# Designing an antibody Fv against a beta-catenin-like protein

The target is the beta-catenin-like protein 1 N-terminal domain-containing protein from Pentapetalae.

Target sequence: MLSFAFGVIPVSKKNKKKGFKEELEERLISLIASLFGGILRGSRRERLLIKFVEHECEKIDRLMELYMRYSNRVKAETERLNDIELDDLEMDEEEKYNRKLDSGLYTLQLIAVILGHLWTSEHPQMRARIELLLKQNKLSRKDVKDVLQEYHGNVGDLEGPEEKERAQSKIQKFISAF

Starting heavy and light chains, each numbered sequentially: VH: QVQLVQSGAEVKKPGASVKVSCKASGYISIHSLIHWVRQAPGQGLEYMGWIRRFFGNTNYAQKFQGRVTMTRDTSISTVYMEVRRLRSDDTAVYYCATSYNGNIVWGQGTLVTVSS VL: DIVMTQSPSSLSASVGDRVTITCRASQNIGKKLHWYQHEPGKAPKLLIYAAGRLAGGVTSRFSGSGSGTDFTLTISTLQPEDFATYYCLQKDNGVWTFGGGTKVDIK

This is the structural model for those sequences.
């Protein structure tokens, strides 16, 4: 597992596409989710959690910004897919879900996992900040729970059924705590 | 542009296992389901189940629960389907398939022959 | 689970004949029924989707009808290239259910 290397990956000038910076953000989100999943307890976990308290929870503010961006992309894609069905070739539900995942639903699920780790850490500052930002964006804890429930169903048995069960149990604990 | 390429034919003895690979190429979502379907000689198409490429979660048809395992390796865009405790009636052509643009893209098929 | 019952299991016909194949679902599936043509050694080919819609590049002598539980594939004037096995297919939550197939042989 790579150590978290803060701010080190440069963006190539040759590939200044709008999507390249977003790809780096998505990889960083995936890395953060992986770090929380691999660092279960002790001082290393607490150092990771403290990063989200620092500077008046600015990293939580950023995380909620990203949550809203991907949530809005998923909504837009869902509307586009529904419009296609009104007029033309019927796209099956399987393909529609794949397109939603590609549009941002996968990253949204990972952000929800990170929020689950922060919420269950029982730091009052973080819970209060998350709840405030949800309300400011006209969301509730149920919205996050629904995303987590969907992610729970997507967990595979890549490293065997025992690892799948542990991962699913952890996600269920997040859902219960929201 | 989307193509599914399967591993080659296999001959196995009863009681053995077989693992068939299916490599996806072209512009297809990493989140796609890969379905497995088989056809025994003189029989119809029989659905076996699916695996979601990136997540690796699966859904097995009831008949195959407990004998079939599907896995994937995202680094080479490949999924695998394994049938354990082979019997002679597992002799079939095994296809991988995925939904694409309202249709289905099929692999070329893999003949698995189970005989002593 | 949904069961698809396809009939007949086989039939013999001559070039020029009208051929009718049926598929019955064990429960209401709306129009979510598709028809495939399959020749051994080749991938199945989509003919009809959503019960009655002709797939791109498919000759109009193929037609489909039905909704709910009873569905029909019709070949209006059988041609030499139409001697194959035909399957209905239903998709539900990612799971595929095939009918038993209908083999169309030359008489």
């Amino acid at each position: 597992m790579l150590s978290f290397a803060f701010g080190v990956i440069p963006v190539s000038k040759k590939n200044k596409k709008k999507g390249f910076k977003e790809e780096l953000e998505e990889r960083l989100i995936s890395l953060i989710a992986s770090l929380f999943g691999g660092i279960l307890r002790g001082s290393r976990r607490e150092r990771l959690l403290i990063k989200f308290v620092e500077h008046e929870c600015e990293k939580i503010d950023r995380l909620m910004e990203l949550y809203m961006r991907y949530s809005n992309r998923v909504k837009a894609e869902t509307e586009r897919l529904n419009d296609i069905e009104l007029d033309d070739l019927e796209m099956d539900e399987e393909e529609k879900y794949n397109r939603k995942l590609d549009s941002g639903l996968y990253t949204l699920q990972l952000i929800a996992v990170i929020l689950g780790h922060l919420w269950t850490s029982e730091h009052p500052q973080m819970r209060a900040r998350i709840e405030l930002l949800l309300k400011q964006n006209k969301l509730s804890r149920k919205d996050v729970k629904d995303v987590l429930q969907e992610y729970h169903g997507n967990v595979g048995d890549l490293e065997g059924p025992e690892e799948k069960e542990r991962a699913q149990s952890k996600i269920q604990k997040f859902i219960s705590a929201f | 542009q989307v193509q599914l390429v399967q591993s080659g034919a296999e001959v196995k003895k009863p009681g053995a296992s077989v693992k068939v690979s299916c490599k996806a190429s072209g512009y297809i979502s990493i989140h796609s389901l890969i379905h497995w379907v088989r056809q025994a000689p003189g029989q119809g198409l029989e659905y076996m189940g699916w695996i979601r490429r990136f997540f690796g979660n699966t859904n097995y048809a009831q008949k195959f629960q407990g004998r079939v395992t599907m896995t994937r390796d995202t680094s080479i865009s490949t999924v695998y389907m394994e049938v354990r405790r082979l019997r002679s009636d597992d002799t079939a052509v095994y296809y991988c398939a995925t939904s694409y643009n309202g249709n289905i893209v099929w692999g070329q098929g893999t003949l698995v022959t189970v005989s002593s | 689970d949904i069961v698809m019952t396809q009939s007949p299991s086989s039939l013999s016909a001559s070039v020029g004949d009208r051929v009718t194949i049926t598929c019955r679902a064990s429960q209401n599936i709306g129009k979510k029924l598709h028809w495939y043509q399959h020749e051994p050694g080749k991938a199945p080919k989509l003919l009809i989707y959503a019960a009655g819609r002709l797939a791109g590049g498919v000759t109009s002598r193929f037609s489909g009808s039905g909704s709910g539980t009873d569905f029909t594939l019709t070949i209006s004037t059988l041609q030499p290239e139409d001697f194959a096995t035909y399957y209905c297919l239903q998709k539900d939550n990612g799971v595929w259910t095939f009918g038993g197939g209908t083999k169309v042989d030359i008489k």

All structures and effects on binding come from computational prediction, not measurement.

## Light G94N

Should this variant bind worse than the starting design, our initial reference?

Result: No, it is predicted to bind better and becomes the reference. In CDR-L3, asparagine only grazes target E94, as glycine did. Elsewhere, light R53 gains contact with target L89, but the mutated residue's own contacts do not explain the improvement.

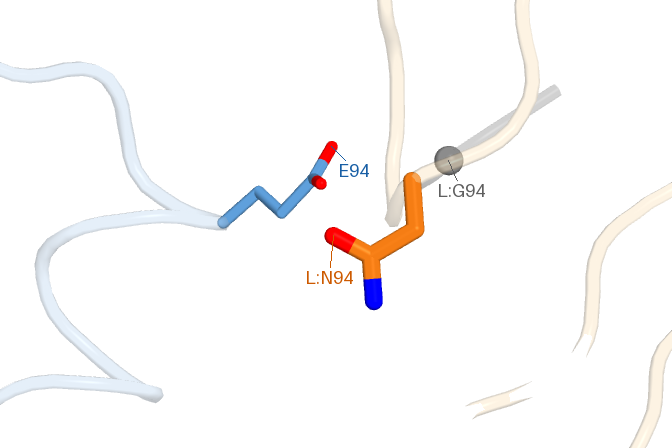
Light G94N beside target E94, with the old side chain gray, the new one orange and target residues blue. Dashes in these pictures mark polar contacts in a single prediction; the text goes by what most predictions agree on, which may be fewer bonds.

## Heavy I30T

How does this mutation affect the bound state?

Result: The modelled bound state is destabilised, so the reference stays. This CDR-H1 isoleucine rests against target P10, while the smaller, more polar threonine finds no lasting partner. Losing that nonpolar contact may be the cost.

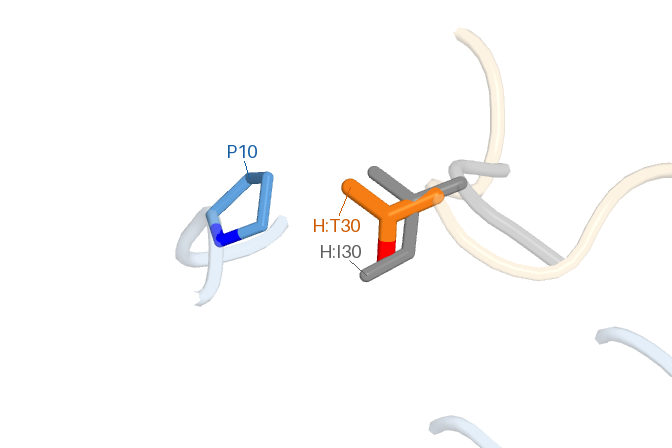
Heavy I30T with target P10.

## Light A50E

What happens to binding with glutamate here in CDR-L2?

Result: Predicted binding deteriorates, and alanine stays. Alanine lies against target L89, but glutamate makes no steady contact, and light R53 loses L89 too. A carboxylate probably suits neither that leucine nor the acidic target residues flanking it, D88 and E90.

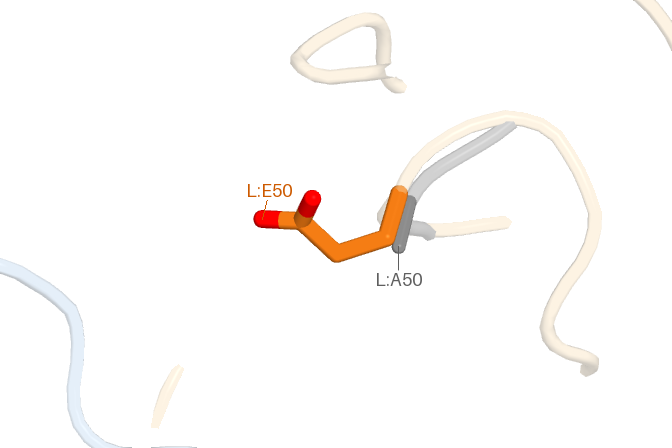
Light A50E, with the old binder laid onto the new pose and no target residue close enough to draw.

## Heavy S29E

Should we expect weaker binding from this CDR-H1 variant?

Result: Yes, it is predicted to bind worse than the reference and is dropped. Serine hydrogen-bonds to target D102. Glutamate instead touches target N98 and D102 and forms a salt bridge with R99, but also approaches the target's negatively charged E95. Heavy S99 loses contact with E95 as well. Repulsion plausibly outweighs the salt bridge and the hydrogen bonds gained elsewhere.

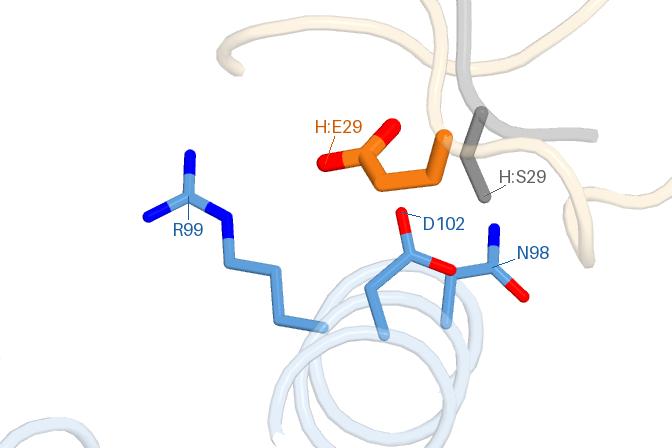
Heavy S29E with target N98, R99 and D102.

## Heavy F54V

What does a smaller side chain here in CDR-H2 do to the complex?

Result: The predicted complex is stabilised, and this variant becomes the reference. Phenylalanine contacts target V8 and Y106, whereas valine keeps only Y106. Heavy N57 loses its hydrogen bond to the backbone of target G153, but heavy T58 gains one to D157. Light R53 trades target L89 for a salt bridge with D88. Less bulk may let the binder settle into these polar pairings.

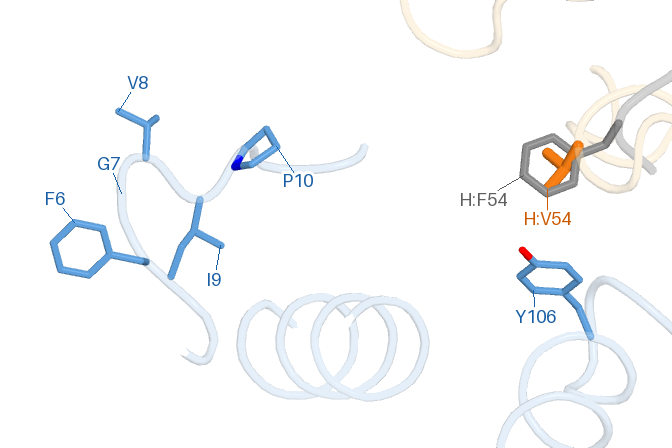
Heavy F54V with target F6, G7, V8, I9, P10 and Y106.

## Heavy I30G

What happens to binding when this side chain is removed?

Result: Predicted binding stays level, and the reference stands. Isoleucine now only brushes target D102, and glycine has no stable contact. Heavy H31 gains hydrogen bonds to target D102, and heavy N101 to target R99. Unlike I30T, this mutation starts without a P10 contact to lose, which may explain the difference.

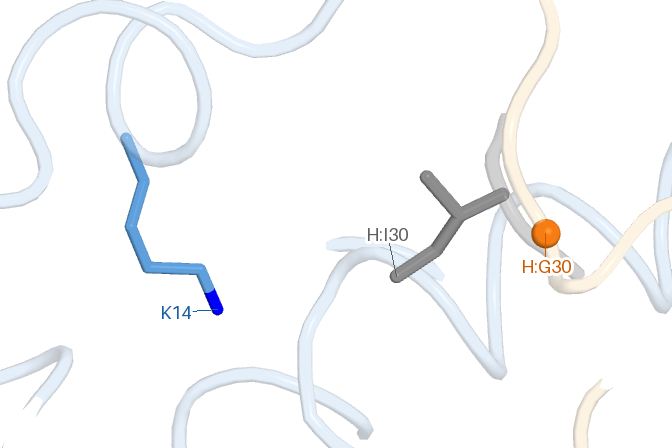
Heavy I30G with target K14.

## Heavy N101Y

Should tyrosine here in CDR-H3 weaken binding?

Result: No, predicted binding is about the same, so asparagine stays. Both residues hydrogen-bond to target E95 through their backbone, which probably makes the side chain secondary.

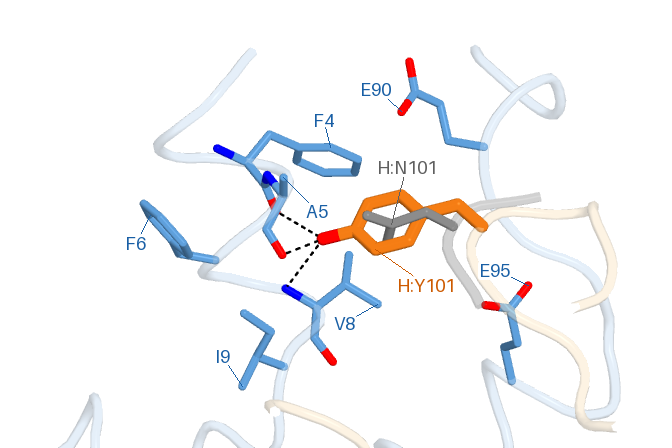
Heavy N101Y with target F4, A5, F6, V8, I9, E90 and E95.

## Heavy S29Y

How does the bound state respond to tyrosine here?

Result: Its computed stability is essentially unaltered, and serine stays. Tyrosine gives up the hydrogen bond to target D102, forms one with E95, and lies along E95, N98 and R99. Heavy I30 and H31 pick up hydrogen bonds to D102. Heavy S99 loses its E95 contact, as it did with S29E, so glutamate's charge looks a likelier cause of that earlier setback than its size.

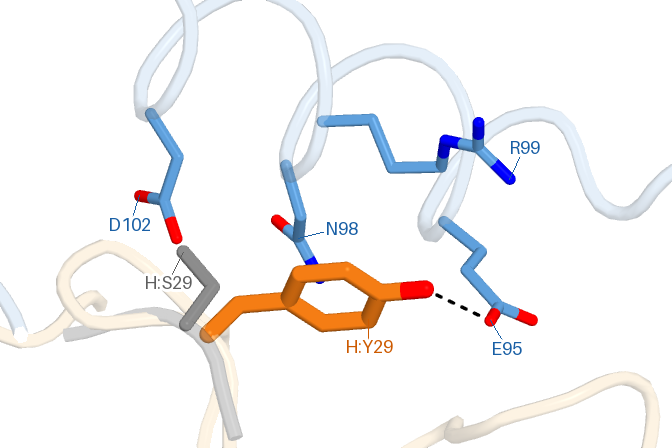
Heavy S29Y with target E95, N98, R99 and D102.

## Heavy F55I

What becomes of binding with isoleucine here in CDR-H2?

Result: Binding is predicted to deteriorate, so phenylalanine stays. Its ring spans target L101, Y106, Y151 and N154, while isoleucine reaches only Y106. Light R53 also loses its salt bridge to target D88. A broad aromatic face seems to fill this site better than a branched aliphatic chain.

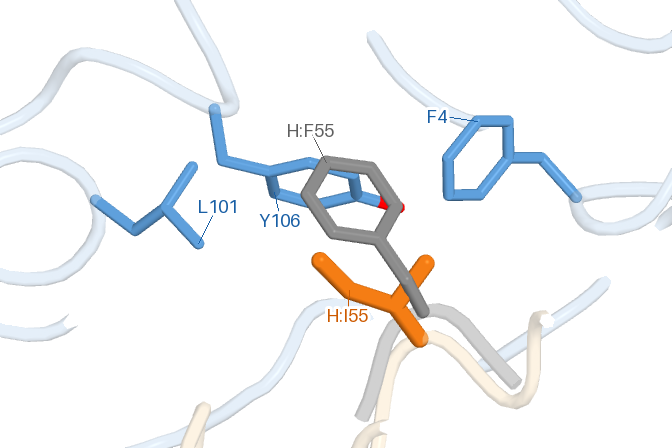
Heavy F55I with target F4, L101 and Y106, the old binder laid onto the new pose.

## Heavy Y100A

Should removing this CDR-H3 ring make binding worse?

Result: No, the prediction is about the same as for the reference, which stands. Tyrosine and alanine both merely skim target E95, so the ring apparently contributes little.

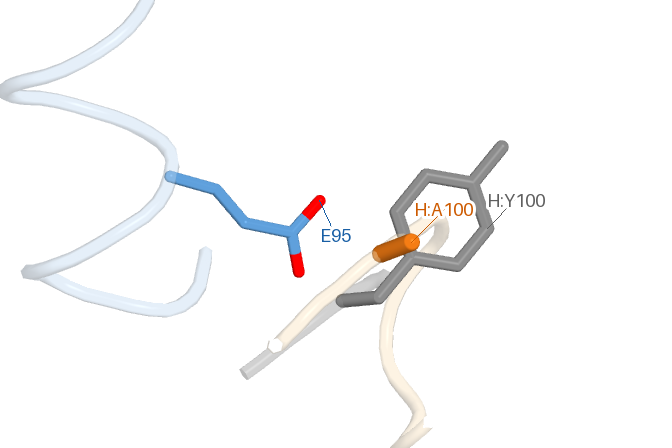
Heavy Y100A with target E95.

## Heavy I51M

How would you characterise this CDR-H2 mutation's effect on the bound state?

Result: The modelled bound state is stabilised, making this variant the reference. Isoleucine hardly reaches target L158, while the longer, flexible methionine settles against it. The backbones of heavy G56 and T58 gain hydrogen bonds to target D157, and heavy H31 gains one to D102. The nonpolar contact may help hold CDR-H2 against this target loop.

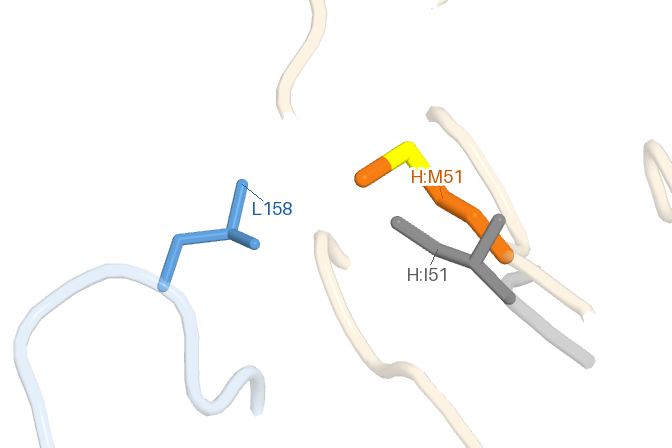
Heavy I51M with target L158.

## Light K91R

What happens to binding when arginine replaces this CDR-L3 lysine?

Result: Predicted binding holds level, and lysine stays. Both form a salt bridge with target D92, and arginine also lies against it. Light K31 and K32 gain contacts around target E90 and E93, while heavy N101 loses its backbone hydrogen bond to E95. Either positive side chain seems to serve.

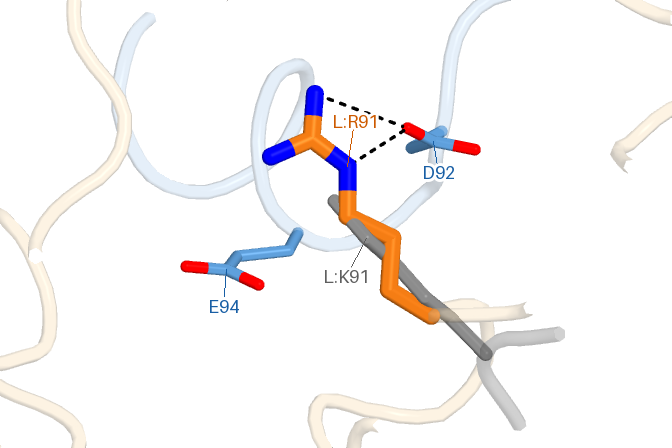
Light K91R with target D92 and E94.

## Heavy G26L

Should this CDR-H1 variant bind worse than the reference?

Result: No, it is expected to bind about equally, and glycine stays. Neither residue engages the target consistently, so the added bulk probably has nothing to grip.

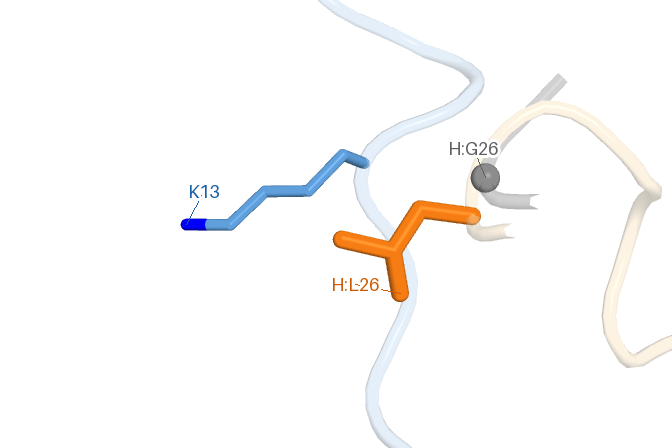
Heavy G26L with target K13.

## Heavy G102A

What does an added methyl group here in CDR-H3 do to the complex?

Result: Predicted stability is essentially unchanged, and the reference stands. Alanine preserves glycine's backbone hydrogen bond to target E95, and the methyl adds no contact.

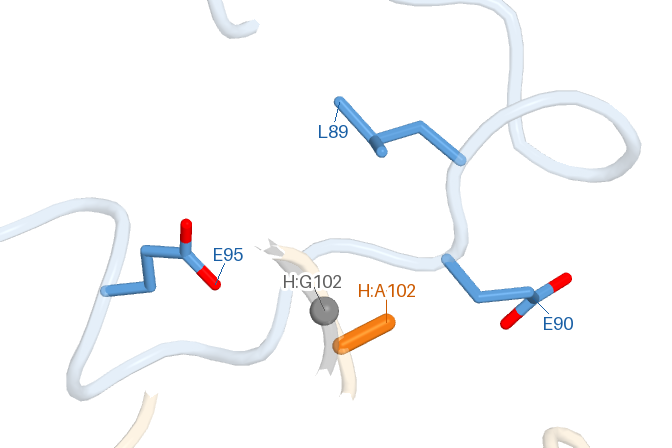
Heavy G102A with target L89, E90 and E95.

## What this target wants

The best design carries light G94N, heavy F54V and heavy I51M. It is predicted to bind far better than the start, with a confidently modelled interface.

Final sequences: VH: QVQLVQSGAEVKKPGASVKVSCKASGYISIHSLIHWVRQAPGQGLEYMGWMRRVFGNTNYAQKFQGRVTMTRDTSISTVYMEVRRLRSDDTAVYYCATSYNGNIVWGQGTLVTVSS VL: DIVMTQSPSSLSASVGDRVTITCRASQNIGKKLHWYQHEPGKAPKLLIYAAGRLAGGVTSRFSGSGSGTDFTLTISTLQPEDFATYYCLQKDNNVWTFGGGTKVDIK

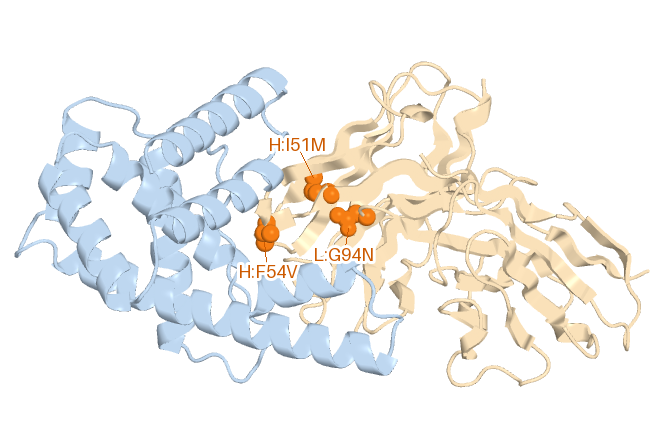
The final complex, with the target pale blue, the binder pale orange and side chains differing from the start as orange spheres.

Along the target's acidic stretch, the predictions favor positive charges and hydrogen-bond donors. Light R53 pairs with target D88 and E90, and lysine or arginine at light 91 pairs with D92. Heavy H35, heavy S99 and light W96 hydrogen-bond to target E94, though these positions go untested. Heavy 101 and 102 hold target E95 through their backbones and tolerate the substitutions tried. Further along, heavy R52 hydrogen-bonds to target N98, and heavy S29 and H31 to D102.

In CDR-H2, the predictions favor nonpolar side chains of the fitting shape: phenylalanine at heavy 55 against target L101, Y106 and Y151, the smaller valine at heavy 54 against Y106, and methionine at heavy 51 against L158. Heavy G56 and T58 add hydrogen bonds to target D157. Asparagine is favored over glycine at light 94, for reasons the contacts leave open.

The predictions argue against glutamate at heavy 29 or light 50, against replacing the heavy F55 ring with isoleucine, and against threonine at heavy 30 when isoleucine there reaches target P10.